Side-chain chemistry at a nanobody interface with janus-A

A surface that mixes acidic, basic and aromatic side chains sets a binder a difficult problem: it must cover the nonpolar patches while offering a partner to each charge that it shields from water. The sex-regulated protein janus-A of Drosophila simulans presents such a surface, and the binder considered here is a nanobody. All structures and effects on binding are computed predictions, not measurements.

The target sequence is: MNRFQLLSKGLRLIHKMSEEALAGVPLVHISPEGIFKYVMINVIDGGDASKAVIRGFADCTWHADIFEREEEVFKKLGLRAECPGGGRIEHNPDKKYLKVYGYSQGFGKADHAQTKRILATKYPDYTIEISDEGY

The starting nanobody is: QVQLQESGGGLVQPGGSLRLSCAASGFTLSDGNTYWVRQAPGEGREWVSVITPRRGYKYYADSVKGRFTIARDNVKNTLYLLMDSLKSDDTAVYYCAAIGRNSSSDDTFDHWGQGTQVTVSS

The two are predicted to dock like this:
């Protein structure tokens, strides 16, 4: 096996490891209740495959805080991250209810219809409303 | 009209304790996330703690974890911050703030108090 073939095999191993890391990234990680800011994140592996995920936390006061926290986690897994937009989520687990609305002034408005579809994978028994009001 | 009014600040020695209160009117604290935020002179605002609505999950900044306790009294519609083991780095104006259902659009809080001064000095 020549040096070029060894380099090609090393690249394939690195892409396979990042592909496996991407598959393990949860689609949804949001606070268990409340009204909080959220971002959509496109998580990208070494082969340029991507997954859209939803993140929102009561202990992040800015959309950028959410993205930066999660970007650091993804970088440690060998993944890249981009933020196409954000908003807010109301999460009421007692009523099995989610509302997706608003926007981030820094990142723009997320595609809330896409966010609803992703949230439904974790909350299939919820009523999930969206609002594009104010945009 | 929404009003958030903080009280309970003051001068305290290092290692001392204070309890801050935030009385709310025109807004029910259990309808949204409610926060303590602080600002030292010449610095930006730093998030301190948050309590979520009904179930009351509590989160703390690393700088205060183990020393501060957030609490909410839904009958009095009042938010509290119990501050123990105070350090000089805790000197700041402390604000209560809220994110509510009616806000739609930005990176700021919907409602703010006027602040109460905490000074930790030896």

Residues are numbered sequentially along each chain, not by an antibody scheme. At the outset, the binder's CDR2 lies against target P32 to G34, A58 and D59, while CDR3 forms salt bridges with target R88 and E90. Each step makes a substitution in the working design, the best so far, and is judged against it. Only substitutions that rank better are kept.

S105Y, in CDR3, probably ranks worse. The serine only grazes target Y103, whereas the tyrosine lies against G102, Y103, E133 and G134 and hydrogen bonds to the E133 backbone. Elsewhere, binder Y35 and F109 lose contact with target T61, and binder V50 with target A58, which may outweigh the local gain.

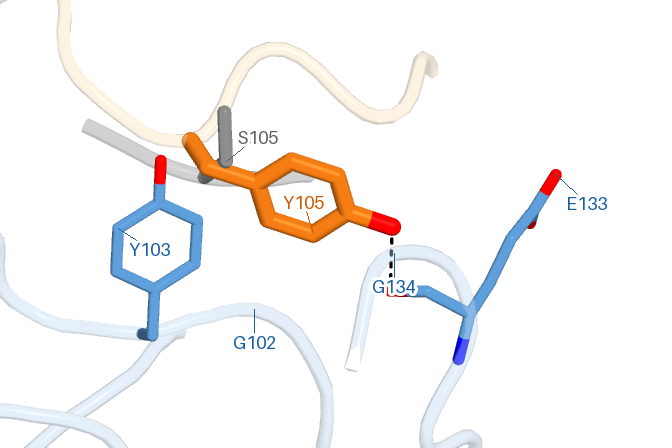
S105Y, with the old side chain in gray, the new one in orange, and target G102, Y103, E133 and G134 in blue. Only one of the repeated predictions is pictured each time, with dashes for its possible hydrogen bonds; the text follows the consensus of the predictions, so the two can differ.

The CDR2 substitution V50M ranks worse. Valine touches both A58 and D59 of the target, but methionine keeps only A58. Binder Y35, W47 and Y59 also lose contacts with this target loop, suggesting that the longer side chain disturbs the fit of its aromatic neighbours.

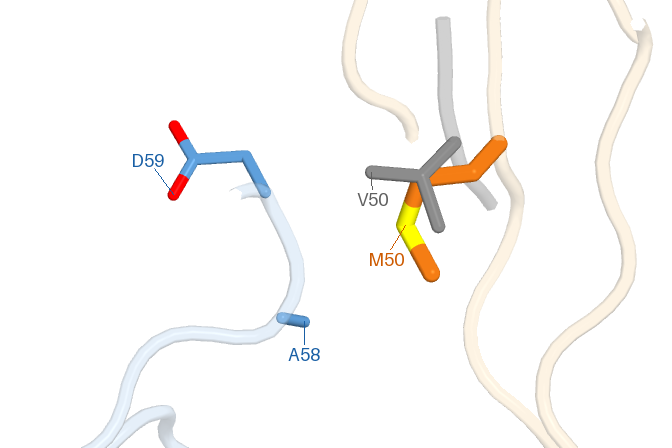
V50M beside target A58 and D59.

With S103I in CDR3, the rank is essentially unchanged. Serine makes marginal contact with target R88 and Y101, while isoleucine settles against Y101 and E133. The added nonpolar contact may be offset as binder R54 approaches the like charge of target K95 and binder V50 leaves target A58.

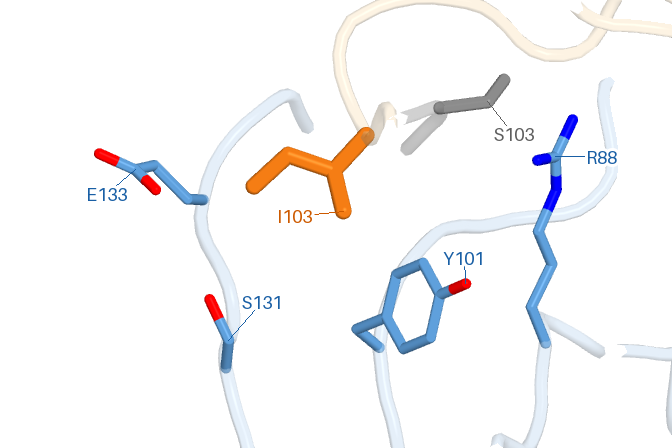
S103I with target R88, Y101, S131 and E133.

T108D, also in CDR3, ranks level with the working design. Threonine rests against target W62; aspartate gives this up and hydrogen bonds through its backbone to target K37. The new bond does not use the carboxylate, and gains and losses appear to cancel.

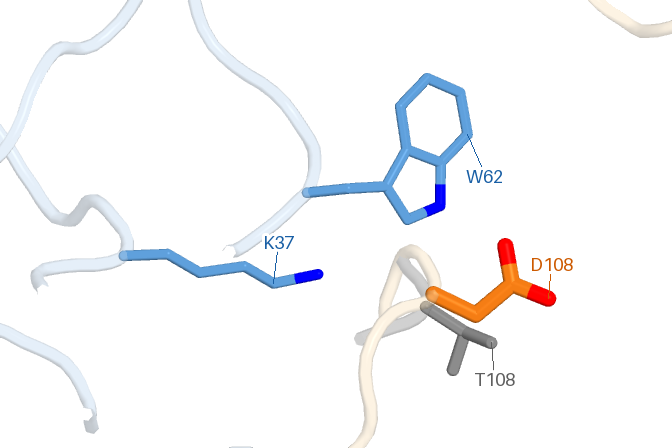
T108D near target K37 and W62.

Placing leucine in CDR3 through S105L makes little difference to the rank. A faint contact with target Y103 gives way to a bond from the binder backbone to target R88. The leucine side chain finds no close partner, so its hydrophobic surface seems to go unused.

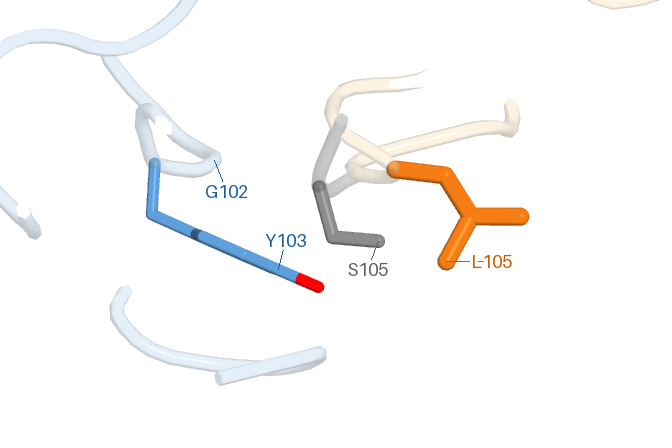
S105L alongside target G102 and Y103.

T108Y ranks better and enters the working design. Like threonine, the tyrosine contacts target W62, but it also lies against T61 and hydrogen bonds to it, while its backbone bonds to target K37. Since aspartate makes the K37 bond without benefit, the gain plausibly comes from a ring that spans T61 and W62 and carries a polar hydroxyl.

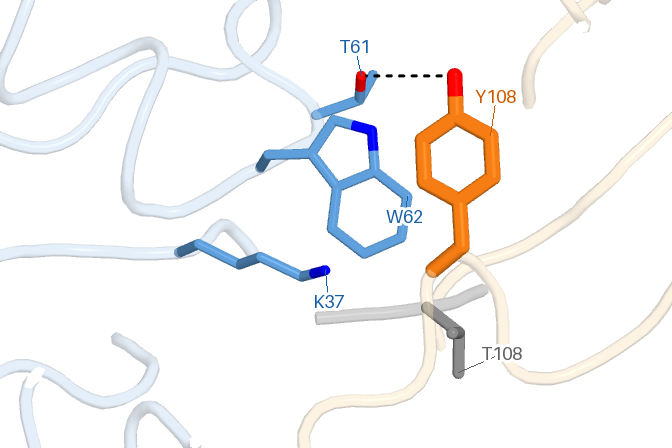
T108Y with target K37, T61 and W62.

In CDR1, Y35H ranks better and is retained. The tyrosine hydrogen bonds to the backbone of target A58 and contacts T61, whereas the smaller histidine scarcely reaches either. These local losses do not explain the improvement. A smaller ring may let other residues settle, since binder N33 gains contact with target G34, and binder I99 with target R88.

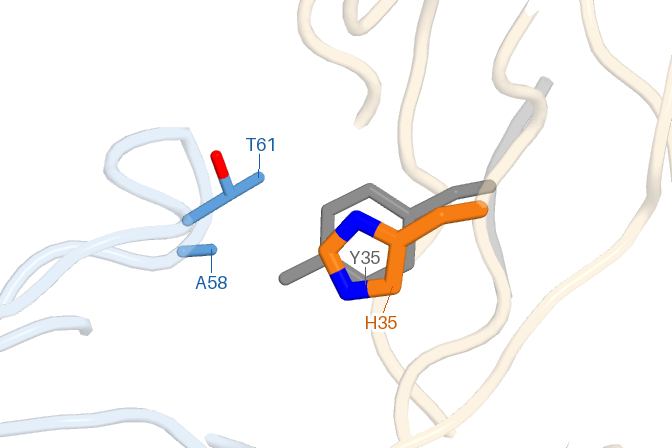
Y35H next to target A58 and T61.

S105D leaves the rank about where it was. The serine now lies against target Y103; aspartate keeps that contact and adds a salt bridge to target R88 and a hydrogen bond to H63. The charges are complementary, but binder I99 loses target R88 and binder Y108 loses its K37 bond and T61 packing, so one set of interactions seems to displace another.

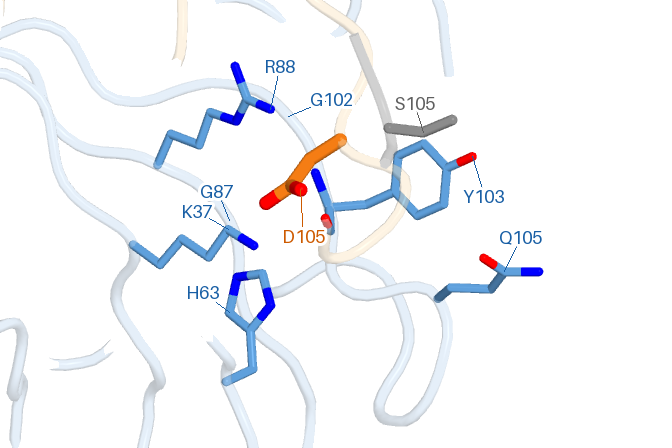
S105D among target K37, H63, R88 and Y103.

The design carrying G56K, in CDR2, ranks far worse. The glycine backbone hydrogen bonds to target E33, which lysine hardly contacts. Binder R55 loses its hold on E33 too, and new salt bridges from binder R54 to target E33 and D94 do not compensate. Glycine probably permits a loop shape that presents the backbone to this acid.

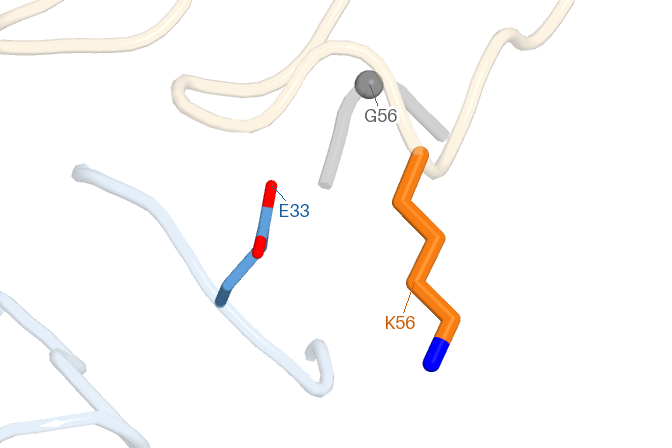
G56K and target E33.

P53R, in the same loop, ranks far worse. Proline fits against target E33 and G34, but with arginine the complex cannot be modelled reliably, leaving no new contacts to interpret. A long, flexible side chain may be a poor replacement for a compact ring that restrains the loop.

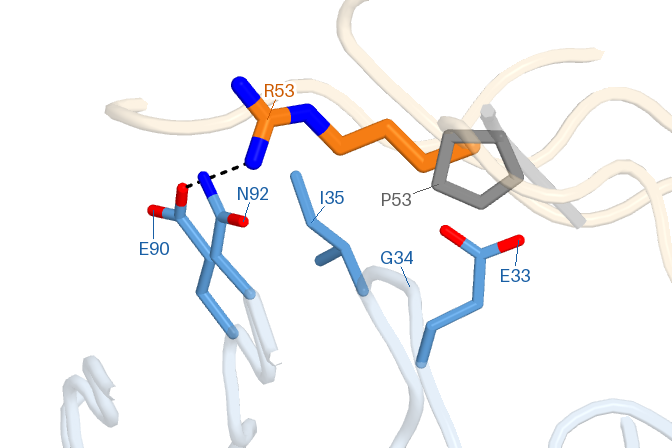
P53R with target E33, G34, I35, E90 and N92.

A worse rank follows G100Q in CDR3. The glycine backbone bonds to target Y101, while glutamine only skims I35, R88 and Y101. Binder N102 and S103 gain contacts, but G56, I99 and Y108 each lose one, suggesting that the long polar side chain is accommodated at a cost across the interface.

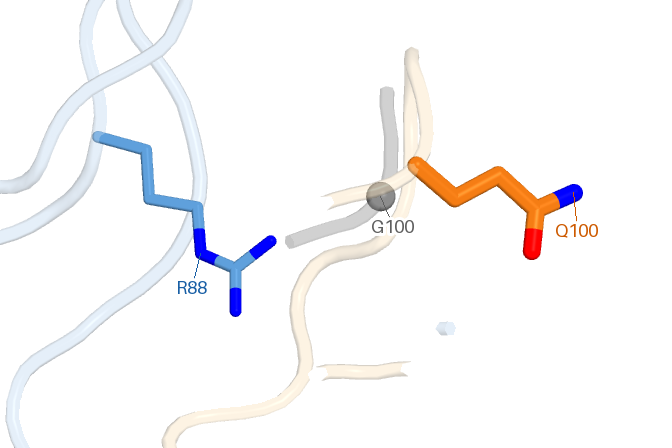
G100Q near target R88.

Y57M, in CDR2, ranks neither better nor worse. Tyrosine covers target P32 and E33, and methionine only P32. The salt bridge to target D94 meanwhile passes from binder R55 to R54. The ring appears dispensable when another nonpolar group meets the proline.

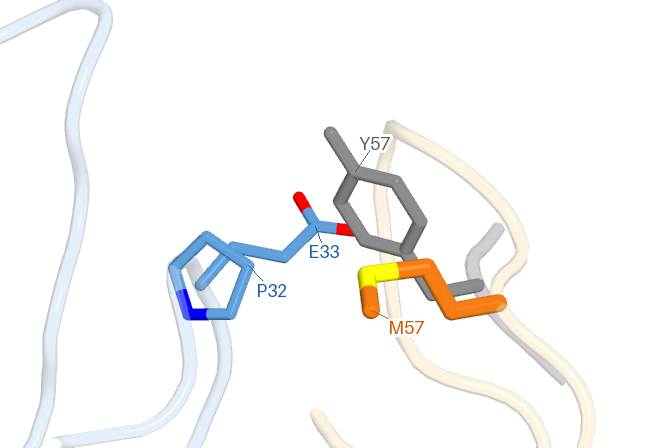
Y57M beside target P32 and E33.

With V50W, the design ranks far worse. The valine sits against target A58, whereas the tryptophan variant yields no trustworthy bound arrangement. Taken with the methionine result, this suggests that the position has little room for a larger side chain.

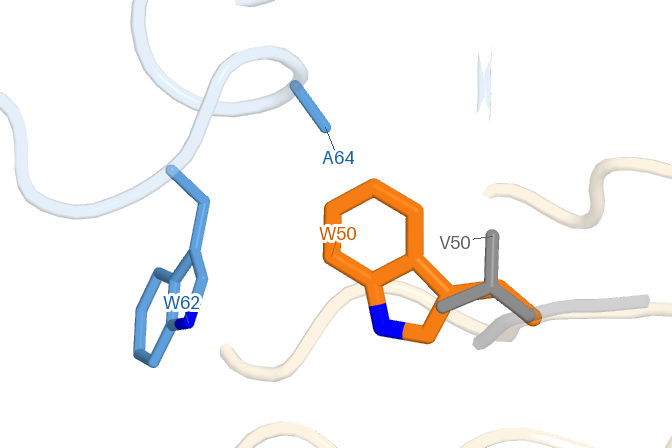
V50W, with the old binder laid onto the new pose, near target W62 and A64.

R54Q, in CDR2, ranks far worse. Arginine only brushes target E33, N92 and D94, and glutamine gains a bond from its backbone to E33, so the direct contacts do not explain the drop. Possible causes are the removal of positive charge near two target acids and the loss of E33 contacts made by binder T52 and G56.

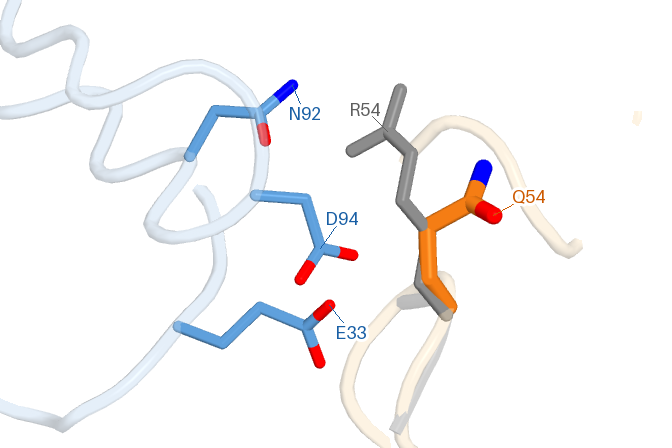
R54Q with target E33, N92 and D94.

S103K, in CDR3, ranks slightly better and is carried forward. In the working design the serine contacts target E133, whereas lysine lies only loosely by target R88 and Y101. The small benefit may be indirect, because binder D106 gains a salt bridge with target K37.

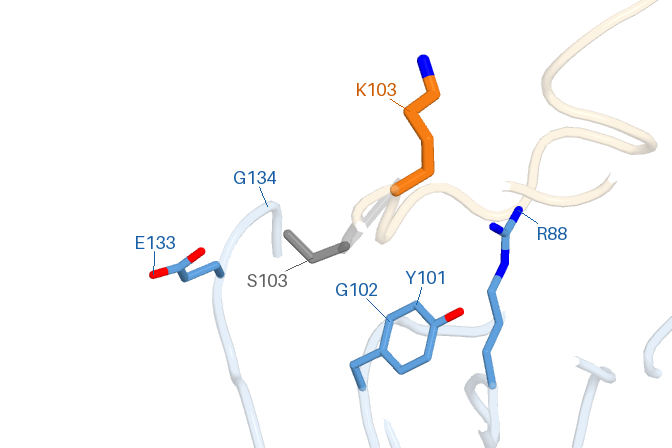
S103K among target R88, Y101, G102, E133 and G134.

G100V gives a slightly better rank and is kept. The bond from the glycine backbone to target Y101 is lost, and valine only lightly contacts I35, R88 and Y101. However, binder N102 now bonds to Y101 through its own backbone and also to target K99. Valine may favor a loop shape that glutamine does not, although the two are compared with different residues at binder position 103.

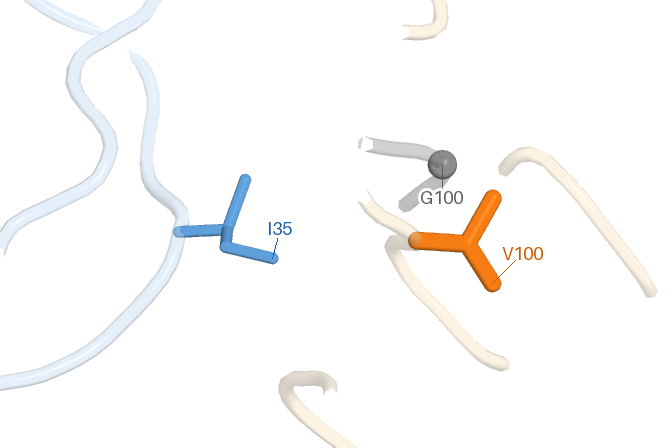
G100V beside target I35.

The best design overall carries Y35H/G100V/S103K/T108Y. It ranks far better than the starting nanobody, and its interface is predicted with confidence.

Its sequence is: QVQLQESGGGLVQPGGSLRLSCAASGFTLSDGNTHWVRQAPGEGREWVSVITPRRGYKYYADSVKGRFTIARDNVKNTLYLLMDSLKSDDTAVYYCAAIVRNKSSDDYFDHWGQGTQVTVSS

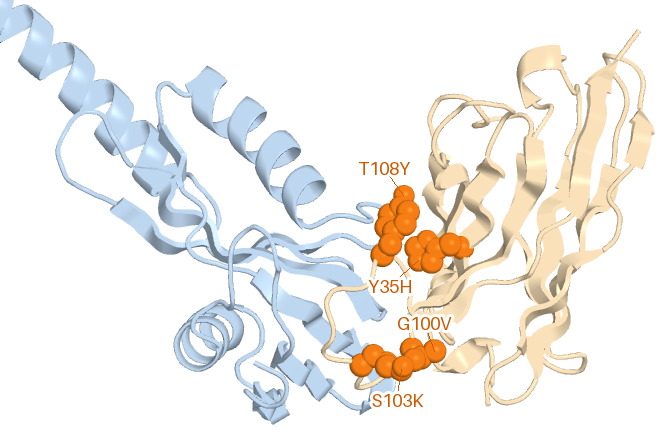
The whole final complex, with the target in pale blue, the binder in pale orange, and the side chains that differ from the start as orange spheres.

The predictions favor a binder whose CDR2 closely embraces target E33, with a hydrogen-bonding T52, proline at 53, glycine at 56, and arginines at 54 and 55 near the target acids. Against the target stretch from A58 to W62, they favor a compact valine at binder position 50, histidine over tyrosine at 35, and tyrosine at 108, alongside the aromatic W47, Y59 and F109. In CDR3, binder R101, D106 and D110 pair with target E90, K37 and R88, respectively, although no step tests them, and valine at 100 and lysine at 103 bring small gains. Binder position 57 tolerates methionine, while none of the replacements at 105 helps. The changes to avoid are extra bulk at 50, long basic side chains at 53 or 56, glutamine at 54 or 100, and probably tyrosine at 105. On this surface, an added contact seems to help predicted binding most when the existing ones stay in place.